# Recognition of endoribonuclease YbeY by a minibinder

An aspartate on a strand of YbeY, an endoribonuclease from Gammaproteobacteria, meets the minibinder studied here through backbone hydrogen bonds, a salt bridge and contact with an aromatic ring. A helix and a long polar loop of the target complete the site.

Target sequence: MTINLSSDEKYYLSDKLLNDLNKMFKHISSKEGLEDNNVNLRFVSSKEMKELNSHYRGINTDTNVLSFENQDLSKDHTKNIGDIAISYSYVKNEAITQEKNLDDHIMHMFTHGILHILGYDHNNNHQANNMESKEIEFLSKFNIINPYTL

Starting binder: LPNVELTDEDKAEIRDAAVRILEEYSGFRALTKLALEDWLEERFGVPFDVLVIDKDNGFIILVKQLPGGSPAAKLWITIKNDGSEIVATVSDN

Computed backbone of the complex, before any changes:
């Protein structure tokens, strides 16, 4: 079980956070039947996120997290499930504005990105409630308060 | 848009650009796709679609000219990394 970590700049990421991200991915993988899978996680600048969001979503702004499923139709040949981009500055500002711990907020963004890769979404109220319930459950294992009651 | 005729030299150049760009983004597929599509359009004057597929020991990169009719140019770039060496090959249909 592996997170392939990269970034376009040096961001401060504590050893505890990196360990918790690995544990979260291991936990989700166990619950969702993804043993021996890996994911790409990149912390990006606002510039890189704007490029991604503009190209893939048609929205010329920064955002907190984007995820991209690995669409290899021959999935038997790869254990990589996809890519997650987290805009560090955007998520840091969100955490400040919402009075959240930054590391907890990053854990939420990562969990959110993984669930999108796995096919959860929030296009309607039923789908949003299901995805949010999964996020709350996974985050609670790491003592992270339900982000949707704040 | 007319199909671009790719020479063997063009295919080798595209293979080498794909490797360089993939390394620049540390294998992050969505940014590799975007950057390679931009490079291709600047180099050849027509838009391309790129699909980057992460494999256990490397990558497969599919390059297709847009708009993609059945005879449109399509390349398969295989990139393998065995821990000591990166080997890339290119082929067409």
């Amino acid at each position: 079980m592996t997170i392939n970590l990269s970034s376009d700049e040096k961001y401060y990421l504590s050893d505890k956070l990196l360990n918790d991200l690995n544990k979260m991915f291991k936990h989700i993988s166990s619950k969702e039947g993804l043993e021996d899978n890996n994911v790409n996680l990149r912390f990006v600048s606002s510039k890189e996120m704007k490029e991604l969001n503009s190209h893939y979503r048609g929205i010329n702004t920064d955002t907190n997290v984007l995820s991209f499923e690995n669409q290899d139709l021959s999935k038997d040949h790869t254990k990589n499930i996809g890519d997650i981009a987290i805009s560090y500055s955007y998520v840091k500002n969100e955490a400040i504005t919402q009075e959240k711990n930054l590391d907890d907020h990053i854990m939420h963004m990562f969990t959110h990105g993984i669930l999108h890769i796995l096919g959860y979404d929030h296009n309607n109220n039923h789908q949003a409630n299901n995805m949010e319930s999964k996020e709350i459950e996974f985050l609670s294992k790491f003592n992270i308060i339900n982000p949707y009651t704040l | 848009l007319p199909n671009v005729e790719l020479t063997d030299e063009d295919k080798a150049e595209i293979r080498d650009a794909a490797v360089r760009i993939l390394e620049e983004y540390s294998g992050f597929r969505a940014l590799t796709k975007l950057a390679l599509e931009d490079w291709l359009e600047e180099r050849f004057g027509v838009p391309f679609d790129v699909l980057v597929i992460d494999k256990d020991n490397g990558f497969i990169i599919l390059v297709k000219q847009l708009p993609g009719g059945s005879p449109a140019a399509k390349l398969w770039i295989t990139i393998k990394n065995d821990g000591s060496e990166i080997v890339a090959t290119v082929s067409d249909n």

The aspartate is target D83. Binder residues 28 to 34 engage it and the target's helix, while residues 53 to 56 meet the loop. All structures and changes in binding described here are computed, and none has been checked by experiment. Each candidate is made from, and compared with, the best design so far, called the reference.

## D54->Q

Binder D54, in the first strand, rests against target N80 and hydrogen-bonds through its backbone to T78. Computed for D54->Q: tighter binding to the target.

Glutamine keeps those contacts and adds a hydrogen bond to target N40. The longer, neutral side chain probably reaches a partner that aspartate cannot. This candidate becomes the reference.

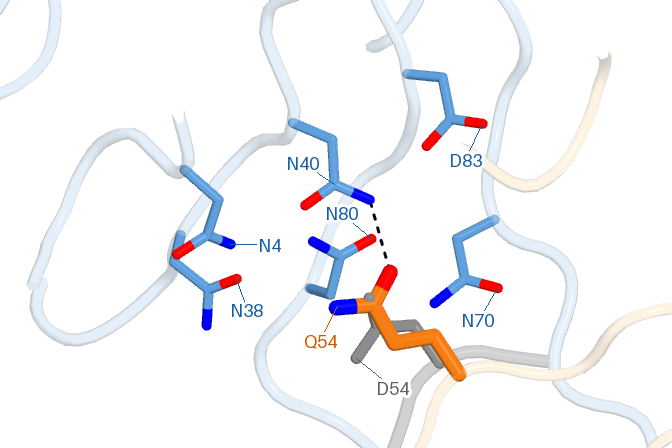
D54->Q, with the old side chain gray, the new one orange and target residues, including N40 and N80, blue. Here and below, any dashes link polar atoms that lie close in one sampled model; the description keeps to bonds found in a majority of the models.

## K33->A

The mutation K33->A shortens a lysine in the binder's second helix that lies against target Y56. The predicted effect is a tighter hold on the target.

Alanine only grazes Y56. Nearby, binder E37 gains a hydrogen bond to target H55, and binder L34 loses contact with target L52. The benefit may be indirect, arising from how the helix settles. The mutation is carried forward.

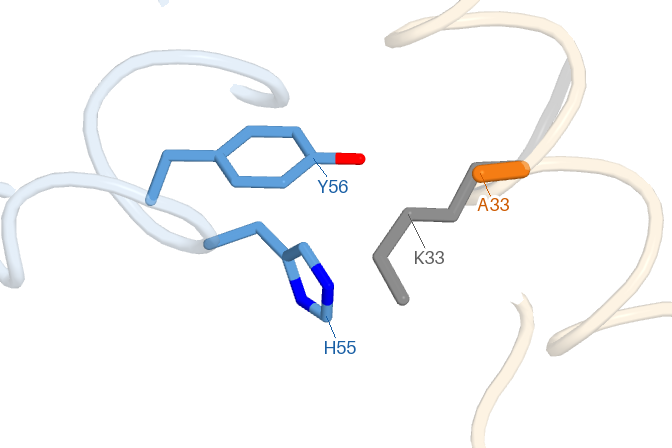
K33->A beside target H55 and Y56.

## R29->H

Binder R29, in the second helix, forms a salt bridge and a backbone hydrogen bond with target D83. It also touches N70 and bonds to the main chain of F68 and E69. For predicted binding, R29->H is essentially inconsequential.

Histidine keeps the backbone bond to D83, hydrogen-bonds to target N40 and D83, and contacts N70 and G82. Binder L51 and I53 also meet target Q71. These gains plausibly offset the lost arginine interactions. The reference stays.

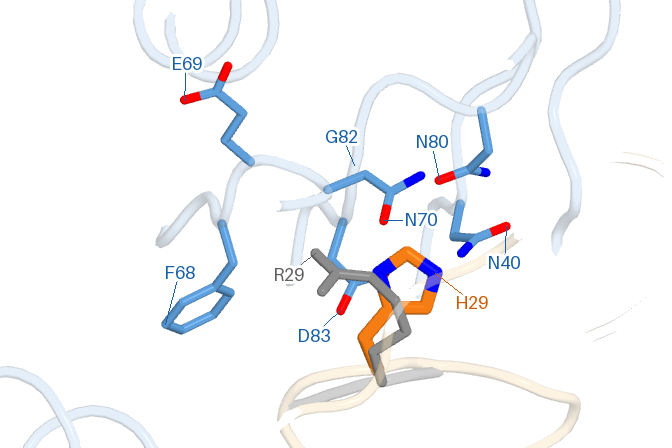
R29->H among target N40, F68, E69, N70 and D83.

## F28->D

From a binder loop, F28 lays its ring against target N40, R42, D83, I84 and A85. According to the prediction, F28->D makes the binder far worse at holding the target.

No reliable bound arrangement emerges. Aspartate presumably cannot cover the surface that the ring does, and it would bring negative charge close to D83. F28 is retained.

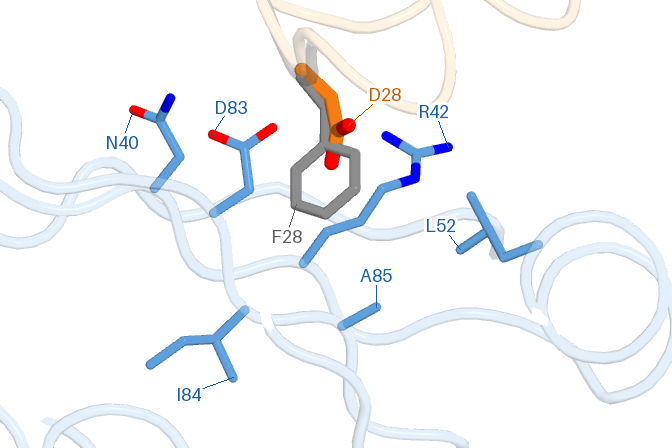
F28->D laid onto the earlier design's pose, near target R42, D83, I84 and A85.

## A30->D

Binder A30, in the second helix, nestles against target Y56 and F68 while its backbone bonds to Y56 and D83. Computed for A30->D: much weaker binding.

The candidate cannot be placed on the target with confidence. A likely cause is the cost of stripping water from a carboxylate held between aromatic rings and beside another acid. The reference keeps alanine.

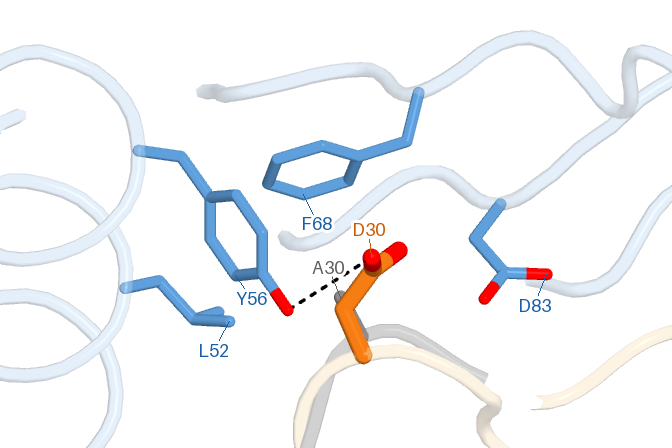
A30->D with target L52, Y56, F68 and D83.

## Q54->D

In the current reference, binder Q54 hydrogen-bonds to target N40 and N80, and through its backbone to N70. The change Q54->D restores the starting residue, and the predicted hold is looser.

Aspartate still touches N80 but makes none of those bonds, and binder K55 loses its salt bridge to target D72. The reversal supports the idea that glutamine's reach and amide group suit this spot. Q54 stays.

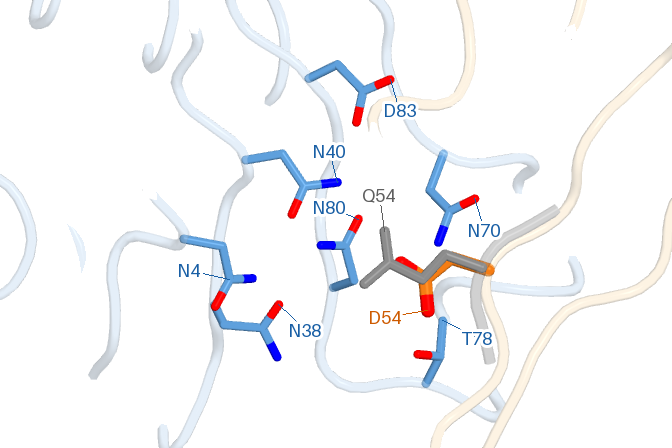
Q54->D near target N40, N70 and N80.

## D56->H

Binder D56, in a loop, touches target T78 and K79 and hydrogen-bonds to the K79 backbone. For binding to the target, D56->H is predicted to be harmful.

Histidine finds no lasting contact, and binder F28 loses touch with target N40. A compact carboxylate is a good acceptor for a backbone NH, a role the ring apparently cannot fill here. The candidate is set aside.

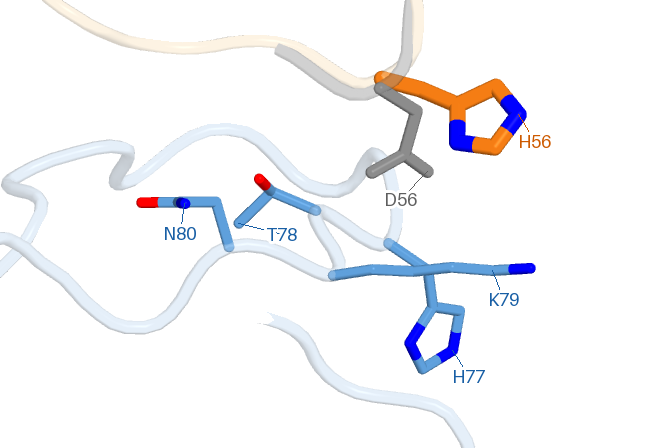
D56->H alongside target H77, T78, K79 and N80.

## Y25->T and E37->S

Binder Y25, in the first helix, brushes target S6, R42 and E48, while E37, in the second, hydrogen-bonds to target H55. According to the prediction, Y25->T and E37->S together make the binder better at holding the target.

T25 merely skims R42, and S37 keeps only faint contact with H55, but binder L34 regains its packing against target L52. Smaller side chains may let the helices seat more comfortably, although the contacts do not settle the cause and neither mutation can be credited alone. Both enter the reference.

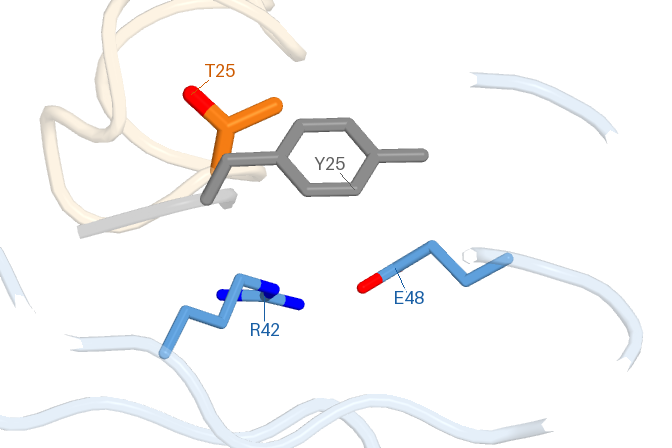
Y25->T with target R42 and E48.

## I53->H and Q54->M

On the binder's first strand, I53 leans on target D72, and Q54 bonds to N40, N70 and N80. Computed for I53->H with Q54->M: far weaker binding.

Histidine hydrogen-bonds to target N70 and the Q71 backbone and touches Q71 through L73. Methionine contacts N80 and makes backbone bonds to N70 and T78, but the side-chain bonds to N40 and N80 vanish. Losing the amide may contribute, as with Q54->D, though the two mutations cannot be separated. Neither is kept.

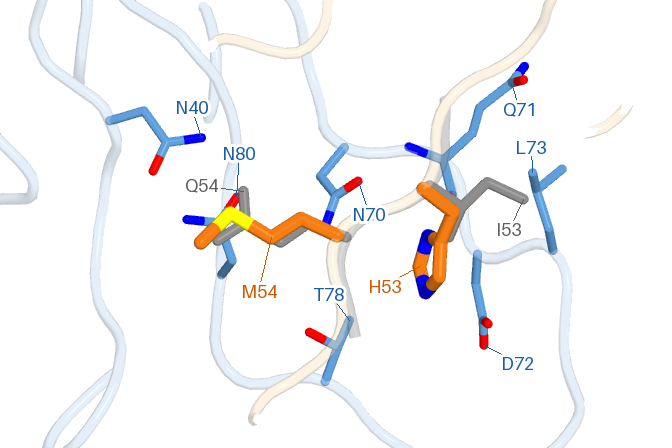
I53->H and Q54->M with target N40, N70, Q71, D72 and N80.

## K55->Q

Binder K55, on the same strand, forms a salt bridge with target D72 and a hydrogen bond with S74. With the change K55->Q, the modelled hold is neither appreciably tighter nor looser.

Glutamine makes only glancing contact with target S74 and T78. Binder R29 gains a hydrogen bond to target N70, and binder I53 reaches target L73. These may compensate, or the salt bridge may be worth little in competition with water. The reference is unchanged.

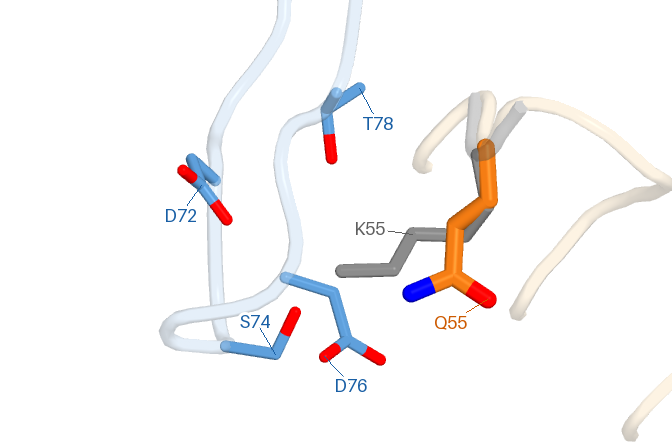
K55->Q near target D72, S74 and T78.

## A30->V

Valine adds branched bulk at binder A30, whose methyl group meets target Y56 and F68. For predicted binding, A30->V makes little difference.

Valine preserves the packing and backbone bonds and also touches target L52 and D83. The niche evidently has some spare room, suggesting that A30->D suffers from charge more than size. Alanine remains in the reference.

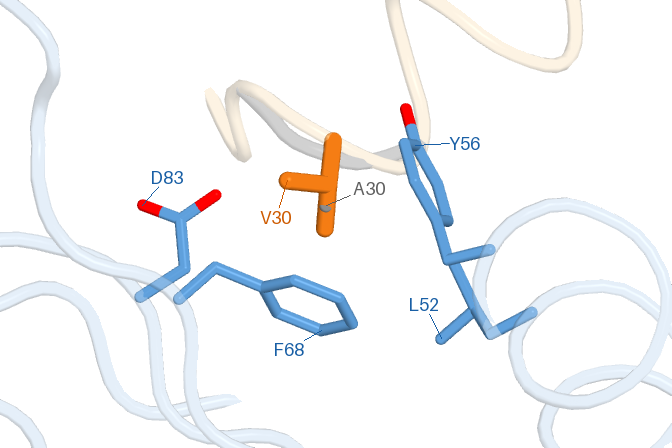
A30->V among target L52, Y56, F68 and D83.

## R29->L

Leucine puts a nonpolar side chain in place of binder R29, which pairs with target D83 and bonds to the F68 and E69 backbone. According to the prediction, R29->L leaves the binder about as good at holding the target.

Leucine loses those polar interactions but retains packing on N70 and D83 and the backbone bond to D83. Arginine, histidine and leucine all share these features, which probably matter more than charge. R29 stays.

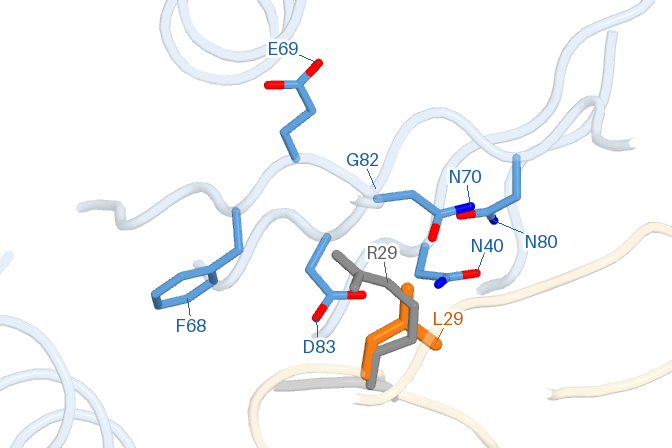
R29->L with target F68, E69, N70 and D83.

## L31->A and K55->H

Binder L31, in the second helix, fits against target R42, E48 and L52, while K55 on the strand engages target D72 and S74. Computed for L31->A with K55->H: much weaker binding.

The model yields no trustworthy complex from which to read contacts. Since position 55 tolerates glutamine, the loss of leucine's bulk is the likelier cause, but histidine is untested there on its own. Both mutations are dropped.

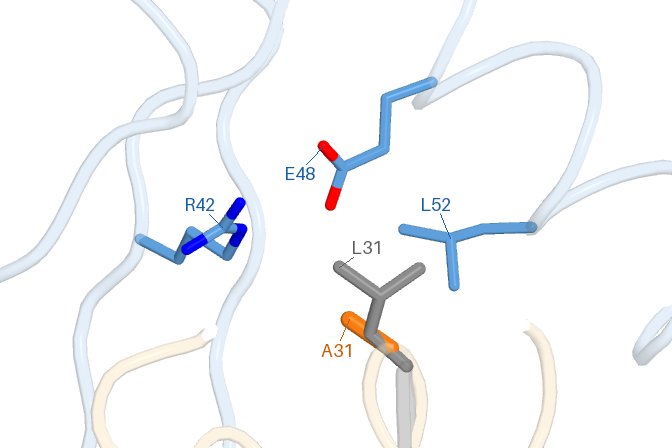
L31->A facing target R42, E48 and L52.

## V52->Y

The mutation V52->Y enlarges a residue of the binder's first strand that scarcely reaches target N70. The predicted hold is far looser.

Tyrosine's contact with N70 is equally slight, and binder Q54 loses its hydrogen bond to target N80. That hardly explains so large an effect, and the ring may instead disturb the binder's own packing. Valine is retained.

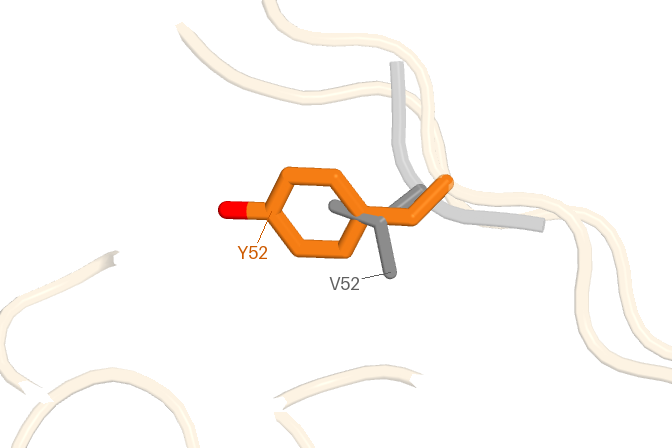
V52->Y, with no target residue close enough to be drawn.

## F28->D alongside T25 and S37

In the reference that now carries T25 and S37, binder F28 still covers target N40, R42 and D83 through A85. For binding to the target, F28->D is predicted to be severely harmful.

Once more the binder has no dependable placement, suggesting that the intervening mutations do not relieve its need for the ring. The reference stands.

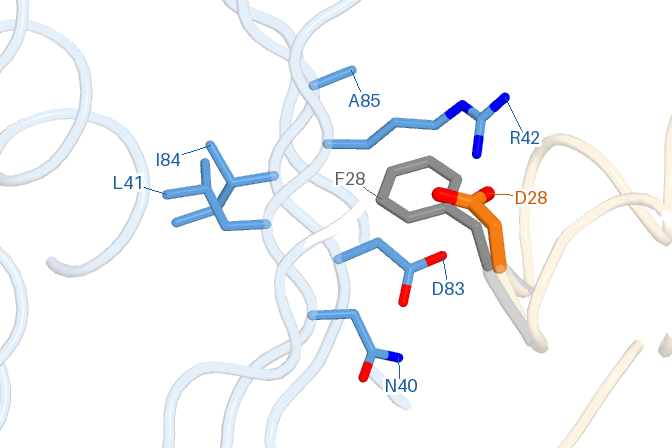
F28->D laid onto the earlier design's pose, beside target N40, R42, D83 and A85.

## What the target asks of a binder

The best design overall carries Y25->T, K33->A, E37->S and D54->Q, and its predicted binding is far better than that of the starting binder.

Final binder: LPNVELTDEDKAEIRDAAVRILEETSGFRALTALALSDWLEERFGVPFDVLVIQKDNGFIILVKQLPGGSPAAKLWITIKNDGSEIVATVSDN

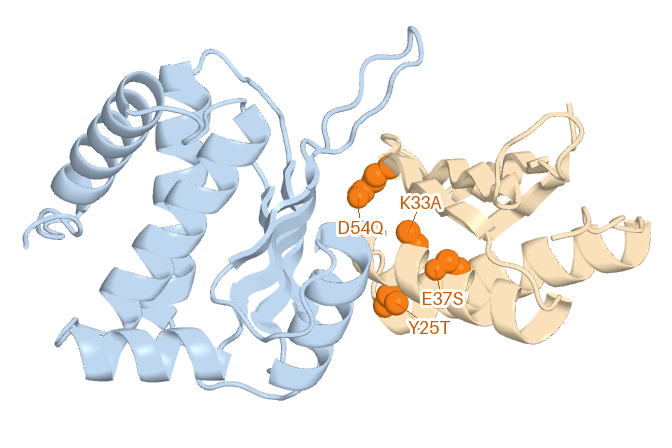
The final complex, with the target pale blue, the binder pale orange and side chains that differ from the start as orange spheres.

The predictions favor a nonpolar center on the binder: phenylalanine at 28 against the target's strands, alanine or valine at 30 beside target Y56 and F68, and probably leucine at 31. The backbone at 29 and 30 bonds to target D83, while the side chain at 29 can be arginine, histidine or leucine.

Along the target's polar loop, they favor well-placed hydrogen bonds, with glutamine at binder position 54 linking target N40 and N80, and aspartate at 56 meeting the target K79 backbone. The salt bridges from 29 and 55 each appear dispensable. At the margin, smaller residues are preferred at 33 and, as a pair, at 25 and 37.

The predictions argue against aspartate at 28, 30 or 54, tyrosine at 52 and histidine at 56, and against the combinations I53->H with Q54->M and L31->A with K55->H.